The target is a TetR-like C-terminal domain-containing protein from unclassified Roseburia.

Target sequence: MLIKITDDIMEEYRKRAEKLENDFFSYEAILLIFRYFKTYKKFILSVYKAGLAYIYLDLFDQELENHMGDMPYNDIHRYKVYFYSGALYNVFLKWLQNGMKEHPSAMASMVTEMLEQGAYPLA

Starting binder sequence: EEEELLRLARSARNKDSLEALMKYGRRRFEEKSGGSKKMSFAGIFAVMLFVLLVVGIVIEEQQ

Modelled complex:
């Protein structure tokens, strides 16, 4: 029942992430993302090696655009989302391509240090 | 239900099949969240994580 196991993992992540909902760009939220990807590295890399990474990124972009569709379209704060998501995509892809060698805590520290220097974008 | 999800995951080599999995994962997330009208960034990632893991496990199982 591997599908039930993956469903339980998604639900566990959801519960943890909801406790951080207005602070998704905090150290704890970012660490949680890197930690889950490191924990399930074998399966994440299998998707990448199968050549599916770009399809996933395209779908993620579509979900981000759907999320932003209810925001004022000419609000300049939309570009904060593009700025941070684009940077996170690139950092994550490089980490993935290099075999996820750096610990999730080191990655989260680097990412949140950059975010803190710019203040929390949604605050 | 579970058989349909496994069938989609086994065929998830194109955009349409992966999009169908995304819709499935989104609906499960919304059901557990009490019907929030919009997914947060955390919700978007949770659904993507679900799809990544389901597909990745199926790929590993087939090899």
């Amino acid at each position: 029942m591997l599908i039930k196991i993956t469903d339980d993992i998604m639900e566990e992540y959801r519960k943890r992430a909801e406790k951080l909902e207005n602070d998704f760009f905090s150290y704890e939220a970012i660490l949680l993302i890197f930690r889950y990807f490191k924990t399930y590295k074998k399966f994440i890399l299998s998707v990448y090696k199968a050549g599916l990474a770009y399809i996933y990124l395209d779908l993620f972009d579509q979900e981000l655009e759907n999320h932003m569709g209810d925001m004022p379209y000419n609000d300049i704060h939309r570009y904060k989302v593009y700025f941070y998501s684009g940077a996170l995509y690139n950092v994550f892809l490089k980490w993935l391509q290099n075999g996820m060698k750096e610990h999730p805590s080191a990655m989260a520290s680097m990412v949140t240090e950059m975010l803190e220097q710019g203040a929390y974008p949604l605050a | 239900e579970e058989e349909e999800l496994l069938r989609l995951a086994r065929s998830a080599r194109n955009k349409d099949s992966l999009e169908a999995l995304m819709k499935y994962g989104r609906r499960r997330f919304e059901e557990k969240s009490g019907g929030s009208k919009k997914m947060s960034f955390a919700g978007i990632f949770a659904v993507m994580l679900f799809v990544l893991l389901v597909v990745g496990i199926v790929i590993e199982e087939q090899q």

All structures and binding outcomes here are computed predictions, not measurements.

## Variant 1: E19R

E19R, in the binder's second helix, is predicted to leave binding about the same. Both glutamate and arginine rest against target L59, which suggests that the contact uses the side chain's hydrocarbon stem and is indifferent to its charge. The starting sequence remains the working design.

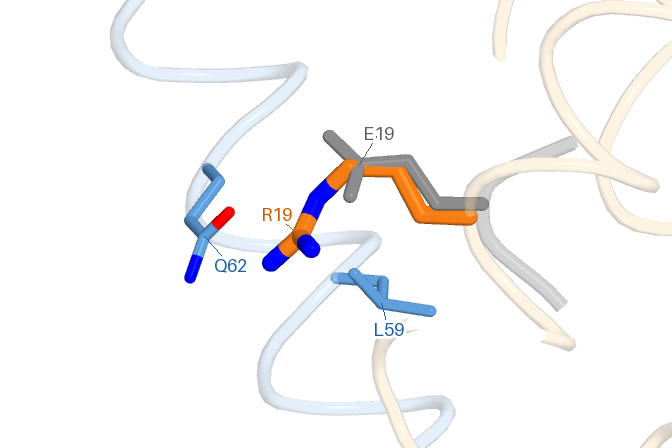
E19R beside target L59 and Q62, with the old side chain in gray, the new one in orange and target residues in blue. In every panel, a dashed line is a polar contact in that particular model; the text goes by what most predictions agree on, which may be fewer bonds.

## Variant 2: M22V+F29W+M39L+M48F

Predicted binding holds steady with M22V+F29W+M39L+M48F. In helix 3, F48 keeps methionine's contacts with target Y56 and F60 and adds L59 and E63, which the shortened binder V22 only grazes. Binder W29 gains target M10, while loop position 39 still hydrogen bonds to target H67 through its backbone. Gains and losses may cancel, and no swap is kept.

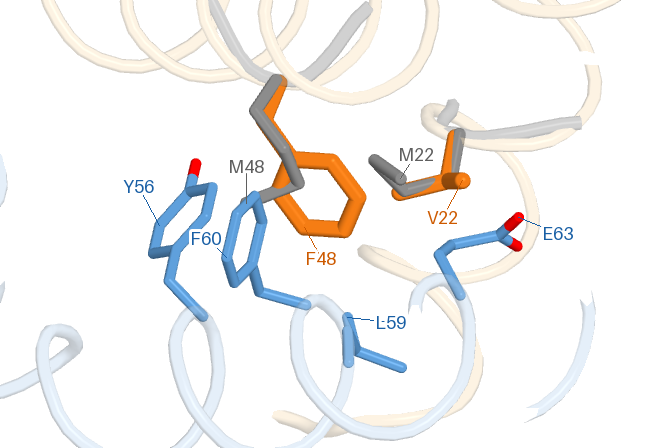
M48F and M22V with target Y56, L59, F60 and E63.

## Variant 3: A46M+G56Y

A46M+G56Y, both in helix 3, is predicted to impair binding severely. Binder A46 sits against target Y13, and G56 lies close to target F43, S46 and V47. These small residues may occupy spaces too tight for larger ones, but the variant cannot be placed reliably on the target, and neither swap can be singled out.

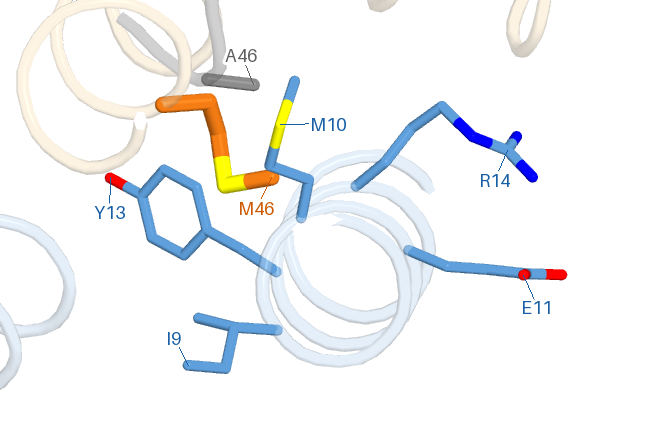
A46M among target M10, Y13 and R14.

## Variant 4: K15A+S33I+K38P+F41Y

K15A+S33I+K38P+F41Y makes little difference to predicted binding and is not kept. Replacing the two lysines removes salt bridges to target D58 and D70, while binder I33 gains a contact with target R14. Binder Y41 meets target F24, L64 and H67 just as phenylalanine does. The salt bridges seem dispensable, unless new packing compensates for them.

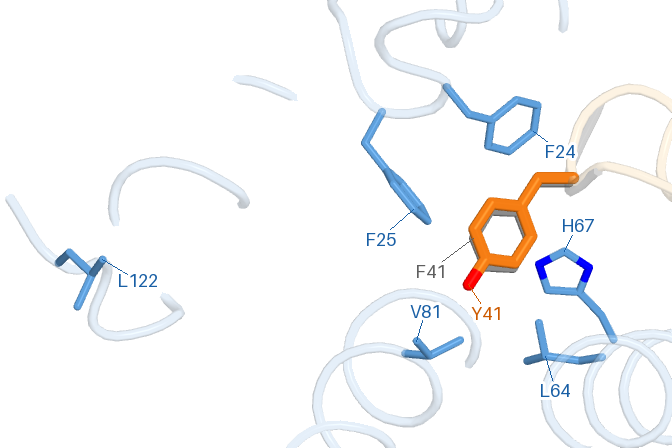
F41Y with target F24, F25, L64 and H67.

## Variant 5: F45E+V47Y+F50L+I57V

The helix 3 set F45E+V47Y+F50L+I57V is predicted to impair binding, and it yields no dependable model of the complex. In the working design, F45 nestles among target Y13, I33 and F37, where burying a glutamate would probably be costly. Shrinking binder F50 and I57 could also loosen packing on the target's N-terminal helix, so the cause remains open.

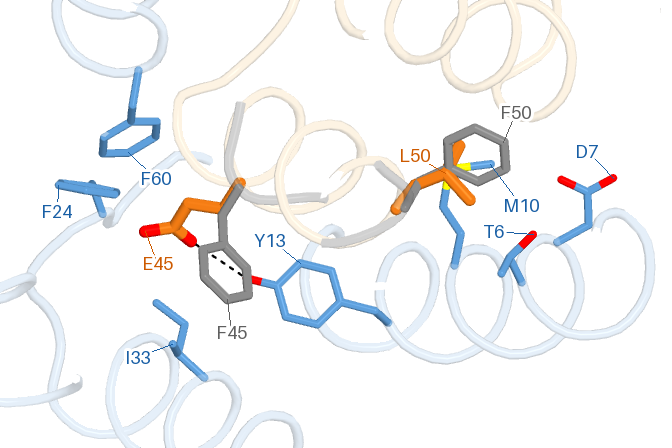
F45E and F50L with target T6, D7, M10, Y13 and I33.

## Variant 6: L6I+L49K

L6I+L49K is predicted to impair binding greatly. Binder L6, in helix 1, has no stable target contact at this stage, whereas L49, in helix 3, lies against target Y36. A charge on that hydrophobic face is a likelier cause than the conservative isoleucine swap, although the variant's placement is too uncertain to confirm this.

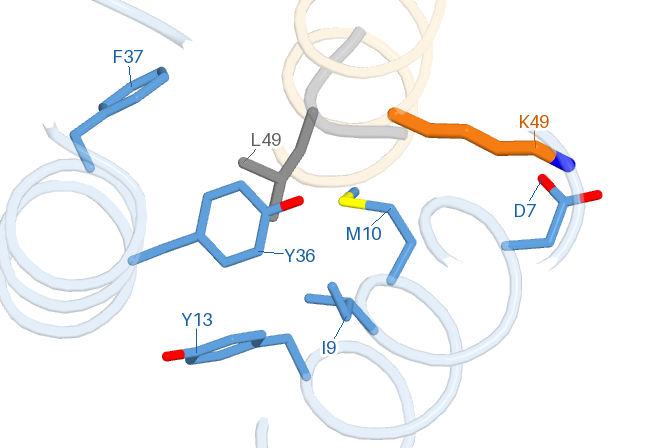
L49K near target I9, Y13, Y36 and F37.

## Variant 7: L52V

With L52V in helix 3, predicted binding is essentially unchanged. Valine still reaches target I44 and Y56 but gives up leucine's contact with target V47. The position apparently tolerates a smaller hydrophobic side chain without benefiting from it, and the working design keeps leucine.

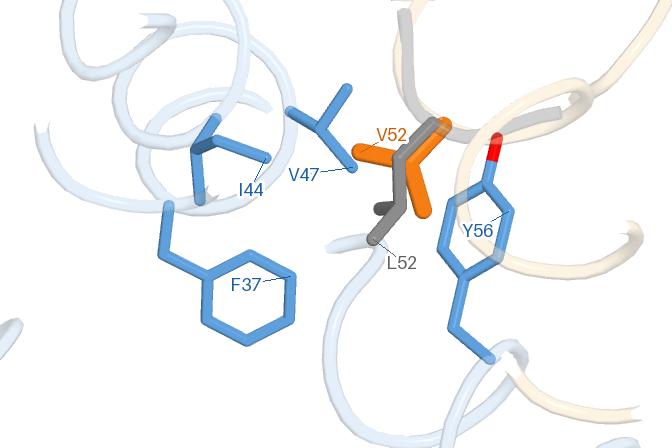
L52V with target F37, I44, V47 and Y56.

## Variant 8: E2M+R13S+F41Q+L53Y

Together, E2M+R13S+F41Q+L53Y are predicted to impair binding sharply. No trustworthy pose emerges, leaving only the old contacts as clues. Glutamine takes away the ring that meets target F24, L64 and H67, and tyrosine may crowd the space that binder L53 fills between target I9, Y40 and F43. The other two swaps may contribute as well.

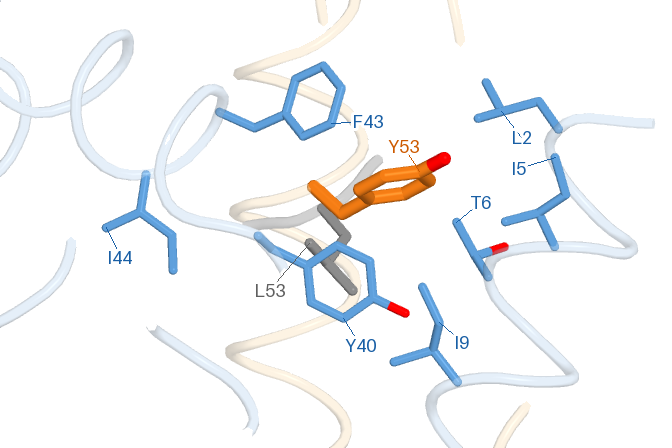
L53Y among target I9, Y40, F43 and I44.

## Variant 9: E2L+F29D

E2L+F29D is predicted to impair binding by a wide margin, and its position on the target is unresolved. Before the swaps, binder E2 touches target I3, and F29 in helix 2 leans on target R14. Aspartate might seem a natural partner for arginine, but it probably cannot replace the ring's broad packing surface. The effect of E2L cannot be separated out.

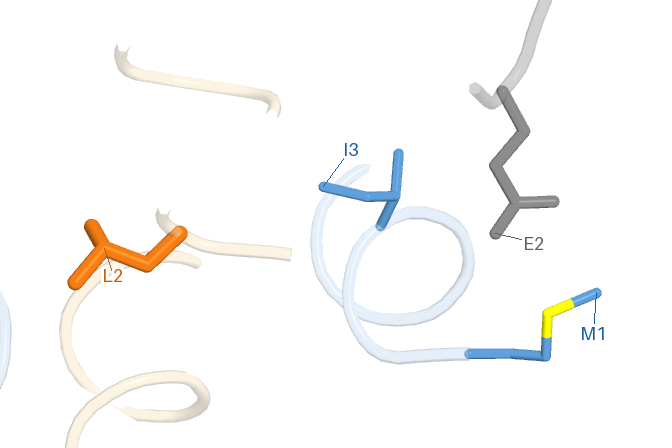
E2L near target M1 and I3, with the variant laid onto the working design's pose.

## Variant 10: F29W

On its own, F29W has no appreciable effect on predicted binding. Tryptophan retains the contact with target R14 and extends to M10, as in variant 2. Either aromatic ring seems adequate here, and the working design is still the starting sequence.

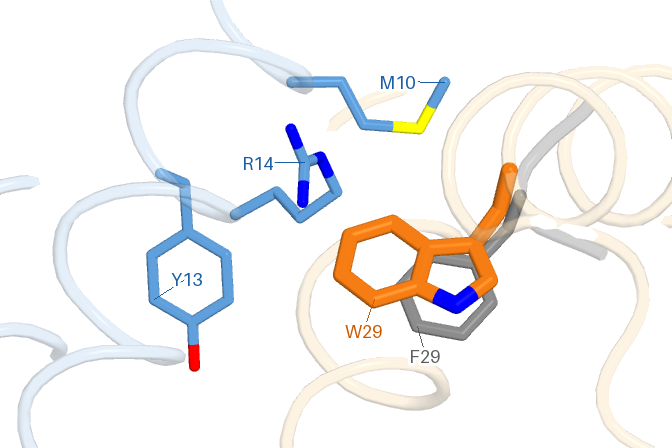
F29W with target M10, Y13 and R14.

## Variant 11: G25A+V54A

G25A+V54A is predicted to improve binding and becomes the working design. Binder A25 makes no lasting target contact, and A54 largely withdraws from target T6. Elsewhere, binder E2 gains packing on target L2 and a hydrogen bond to the I3 backbone, and binder R28 also reaches I3. Alanine may steady helix 2 better than glycine does, while less bulk at position 54 may let the target's N-terminus settle closer. Neither swap is tested alone.

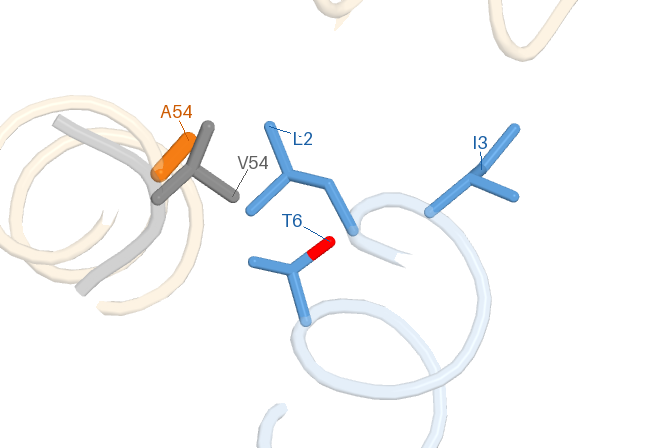
V54A beside target L2, I3 and T6.

## Variant 12: L18A

L18A, in helix 2, is predicted to improve binding and is carried forward. In the preceding model, leucine lies against target I55 and L59. Alanine instead meets target Y56, which also gains a hydrogen bond from the backbone of binder A12. The smaller side chain plausibly lets the helix and its neighboring loop seat more closely.

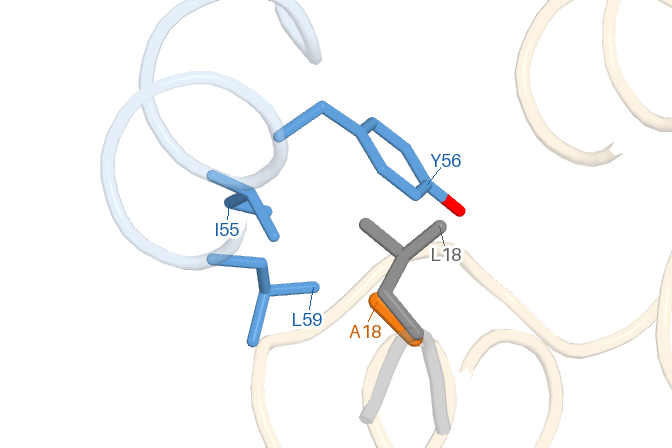
L18A with target I55, Y56 and L59.

## Variant 13: K32M+F45A

K32M+F45A is predicted to impair binding and is set aside. In helix 2, M32 keeps lysine's contact with target D7, adds M10 and E11, and forms a backbone hydrogen bond to target R14. Binder A45 still touches target Y13 and I33 but no longer reaches F37. Losing the ring may leave a hydrophobic gap, though losing the lysine's charge could also matter.

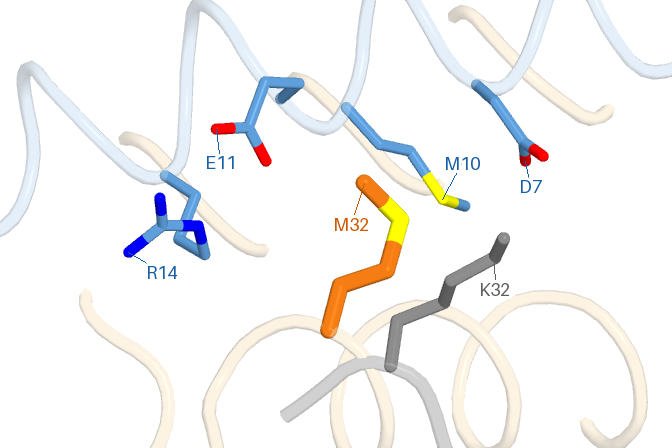
K32M with target D7, M10, E11 and R14.

## Variant 14: E2R+K15R+F41S+F50T

The combination E2R+K15R+F41S+F50T is predicted to impair binding. Binder R2 loses glutamate's hydrogen bonds to the target's N-terminal backbone, and T50 loses target D7. Binder S41 gives up target L64 while hydrogen bonding with L20, E21 and H67, and binder R15 adds a bond to target Q62. The new polar contacts apparently do not repay the combined losses, and the working design stands.

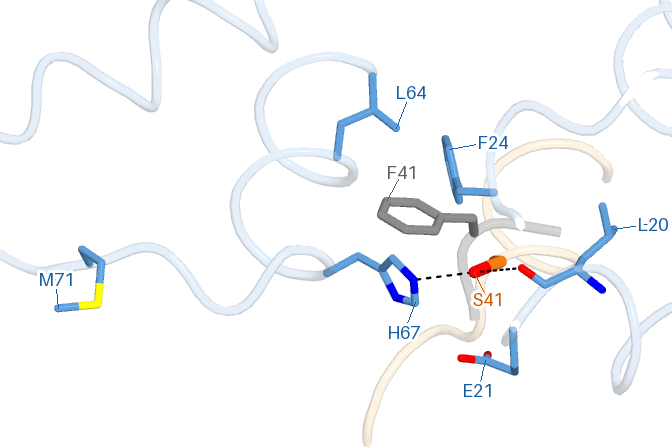
F41S with target L20, E21, F24, L64 and H67.

## Variant 15: F29W+K32M

F29W+K32M, both in helix 2, is predicted to impair binding. Tryptophan adds target Y13 and methionine again spreads over target D7, M10 and E11, but binder L49 loses target I9 and Y13, and binder R28 loses target I3. Local gains may thus disturb packing nearby. Since F29W alone is neutral in the starting design, suspicion falls on K32M or on the pairing. Neither is kept.

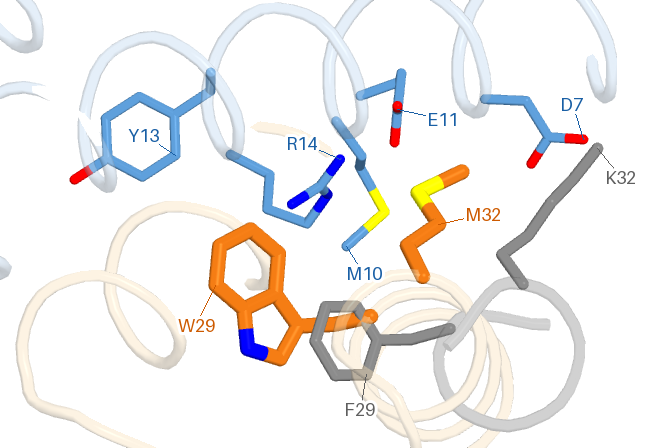
K32M and F29W with target D7, M10, E11, Y13 and R14.

## Variant 16: L6R+E19R+M22L+F50Y

L6R+E19R+M22L+F50Y is predicted to improve binding, and all four swaps enter the working design. Binder Y50 preserves the ring's packing on target T6, D7 and M10 and adds hydrogen bonds to T6 and D7. Binder R19 stays on target L59 and bonds to Q62. Binder R6 still touches target L2, and L22 keeps target E63 while releasing L59.

Adding hydrogen bonds while retaining most of the packing is a plausible explanation. No single swap can take the credit, however, and E19R alone is neutral in variant 1.

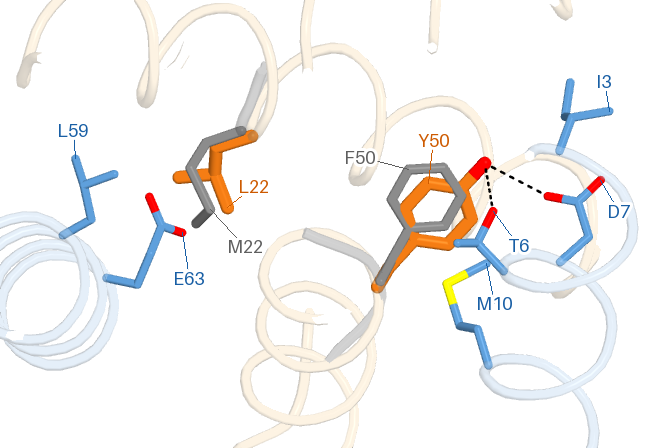
F50Y and M22L with target T6, D7, M10, L59 and E63.

## Variant 17: E1F+R19L+L21M+I44V

E1F+R19L+L21M+I44V is predicted to impair binding heavily and is dropped. In helix 3, V44 keeps only target E63, losing F60 and H67, and nearby binder M48 loses target Y56. Binder L19 cannot hydrogen bond to target Q62. Positions 1 and 21 have little contact before or after, so the losses at 44 and 19 are the most visible candidate causes.

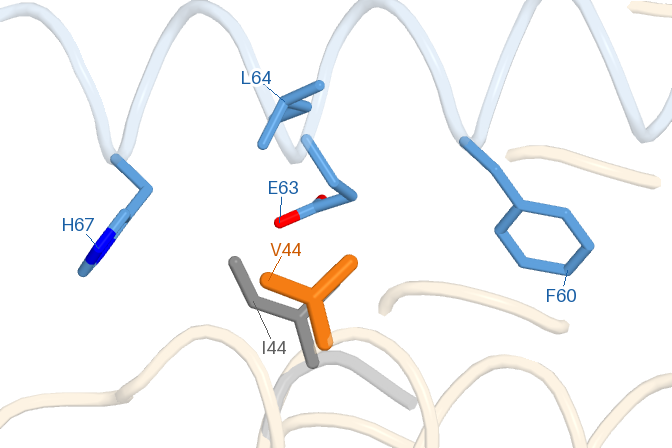
I44V with target F60, E63, L64 and H67.

## Variant 18: F45A

F45A alone is predicted to impair binding. Phenylalanine spans target Y13, I33 and F37, whereas alanine reaches only Y13, and the contacts of binder F41 and A42 shift as well. This isolates a cost at position 45 and supports the inference that the target's hydrophobic pocket needs filling. Phenylalanine stays.

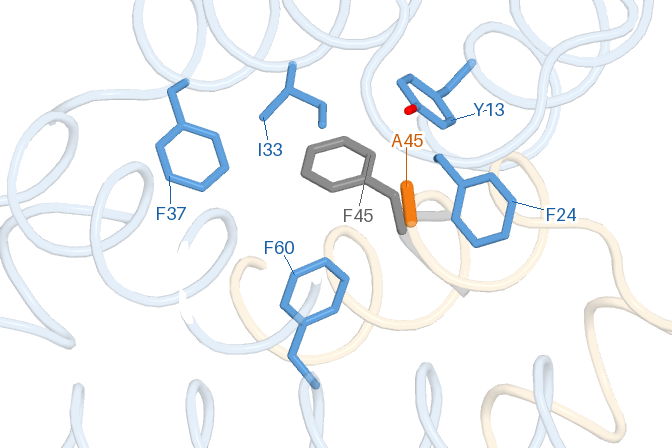
F45A with target Y13, F24, I33, F37 and F60.

## Variant 19: R6L+R19K+Y24F+K32L

R6L+R19K+Y24F+K32L leaves predicted binding roughly level. Binder K19 loses the hydrogen bond to target Q62, and binder L32 loses the salt bridge to target D7 while packing on D7 and E11. Binder F24 gains target I3, and L6 keeps target L2. Added packing may offset the lost polar contacts, and the working design is unchanged.

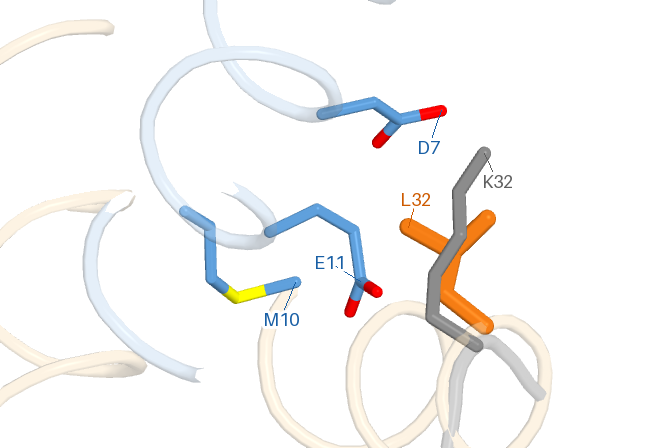
K32L with target D7, M10 and E11.

## The resulting design

The best design overall is variant 16, which carries L6R+L18A+E19R+M22L+G25A+F50Y+V54A. Together these swaps are predicted to improve binding greatly over the start, and the interface is modelled with confidence.

Final binder sequence: EEEELRRLARSARNKDSARALLKYARRRFEEKSGGSKKMSFAGIFAVMLYVLLAVGIVIEEQQ

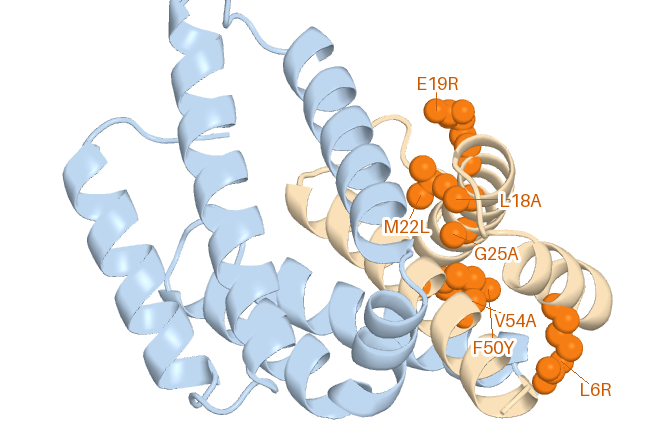
The whole final complex, with the target in pale blue, the binder in pale orange and side chains that differ from the start as orange spheres.

## What this target wants

The predictions favor a largely hydrophobic helix 3 as the core of the interface. The clearest evidence is for binder F45, whose ring sits against target Y13, I33 and F37. Combined swaps also point to an aromatic residue at binder position 41, facing target F24, L64 and H67, to isoleucine at 44, facing target F60 and H67, and to leucines at 49 and 53, facing target Y36, Y40 and F43. Tyrosine appears to suit position 50, where it can both pack and hydrogen bond with target T6 and D7.

Around that core, the favored binder has glutamate at 2 for the target's N-terminal backbone, an aromatic ring at 29 for target R14, and arginine at 19 for target L59 and Q62. Small side chains matter too: alanine is favored at 18 and, as a pair, at 25 and 54.

The predictions argue against shrinking binder F45. Less directly, because these swaps come in groups, they argue against charges at 45 or 49, polar replacements for the rings at 29 and 41, valine at 44, methionine at 32, and added bulk at 46, 53 or 56. Extra contacts alone do not reliably improve predicted binding, and they appear most useful when the packing of helix 3 is largely preserved.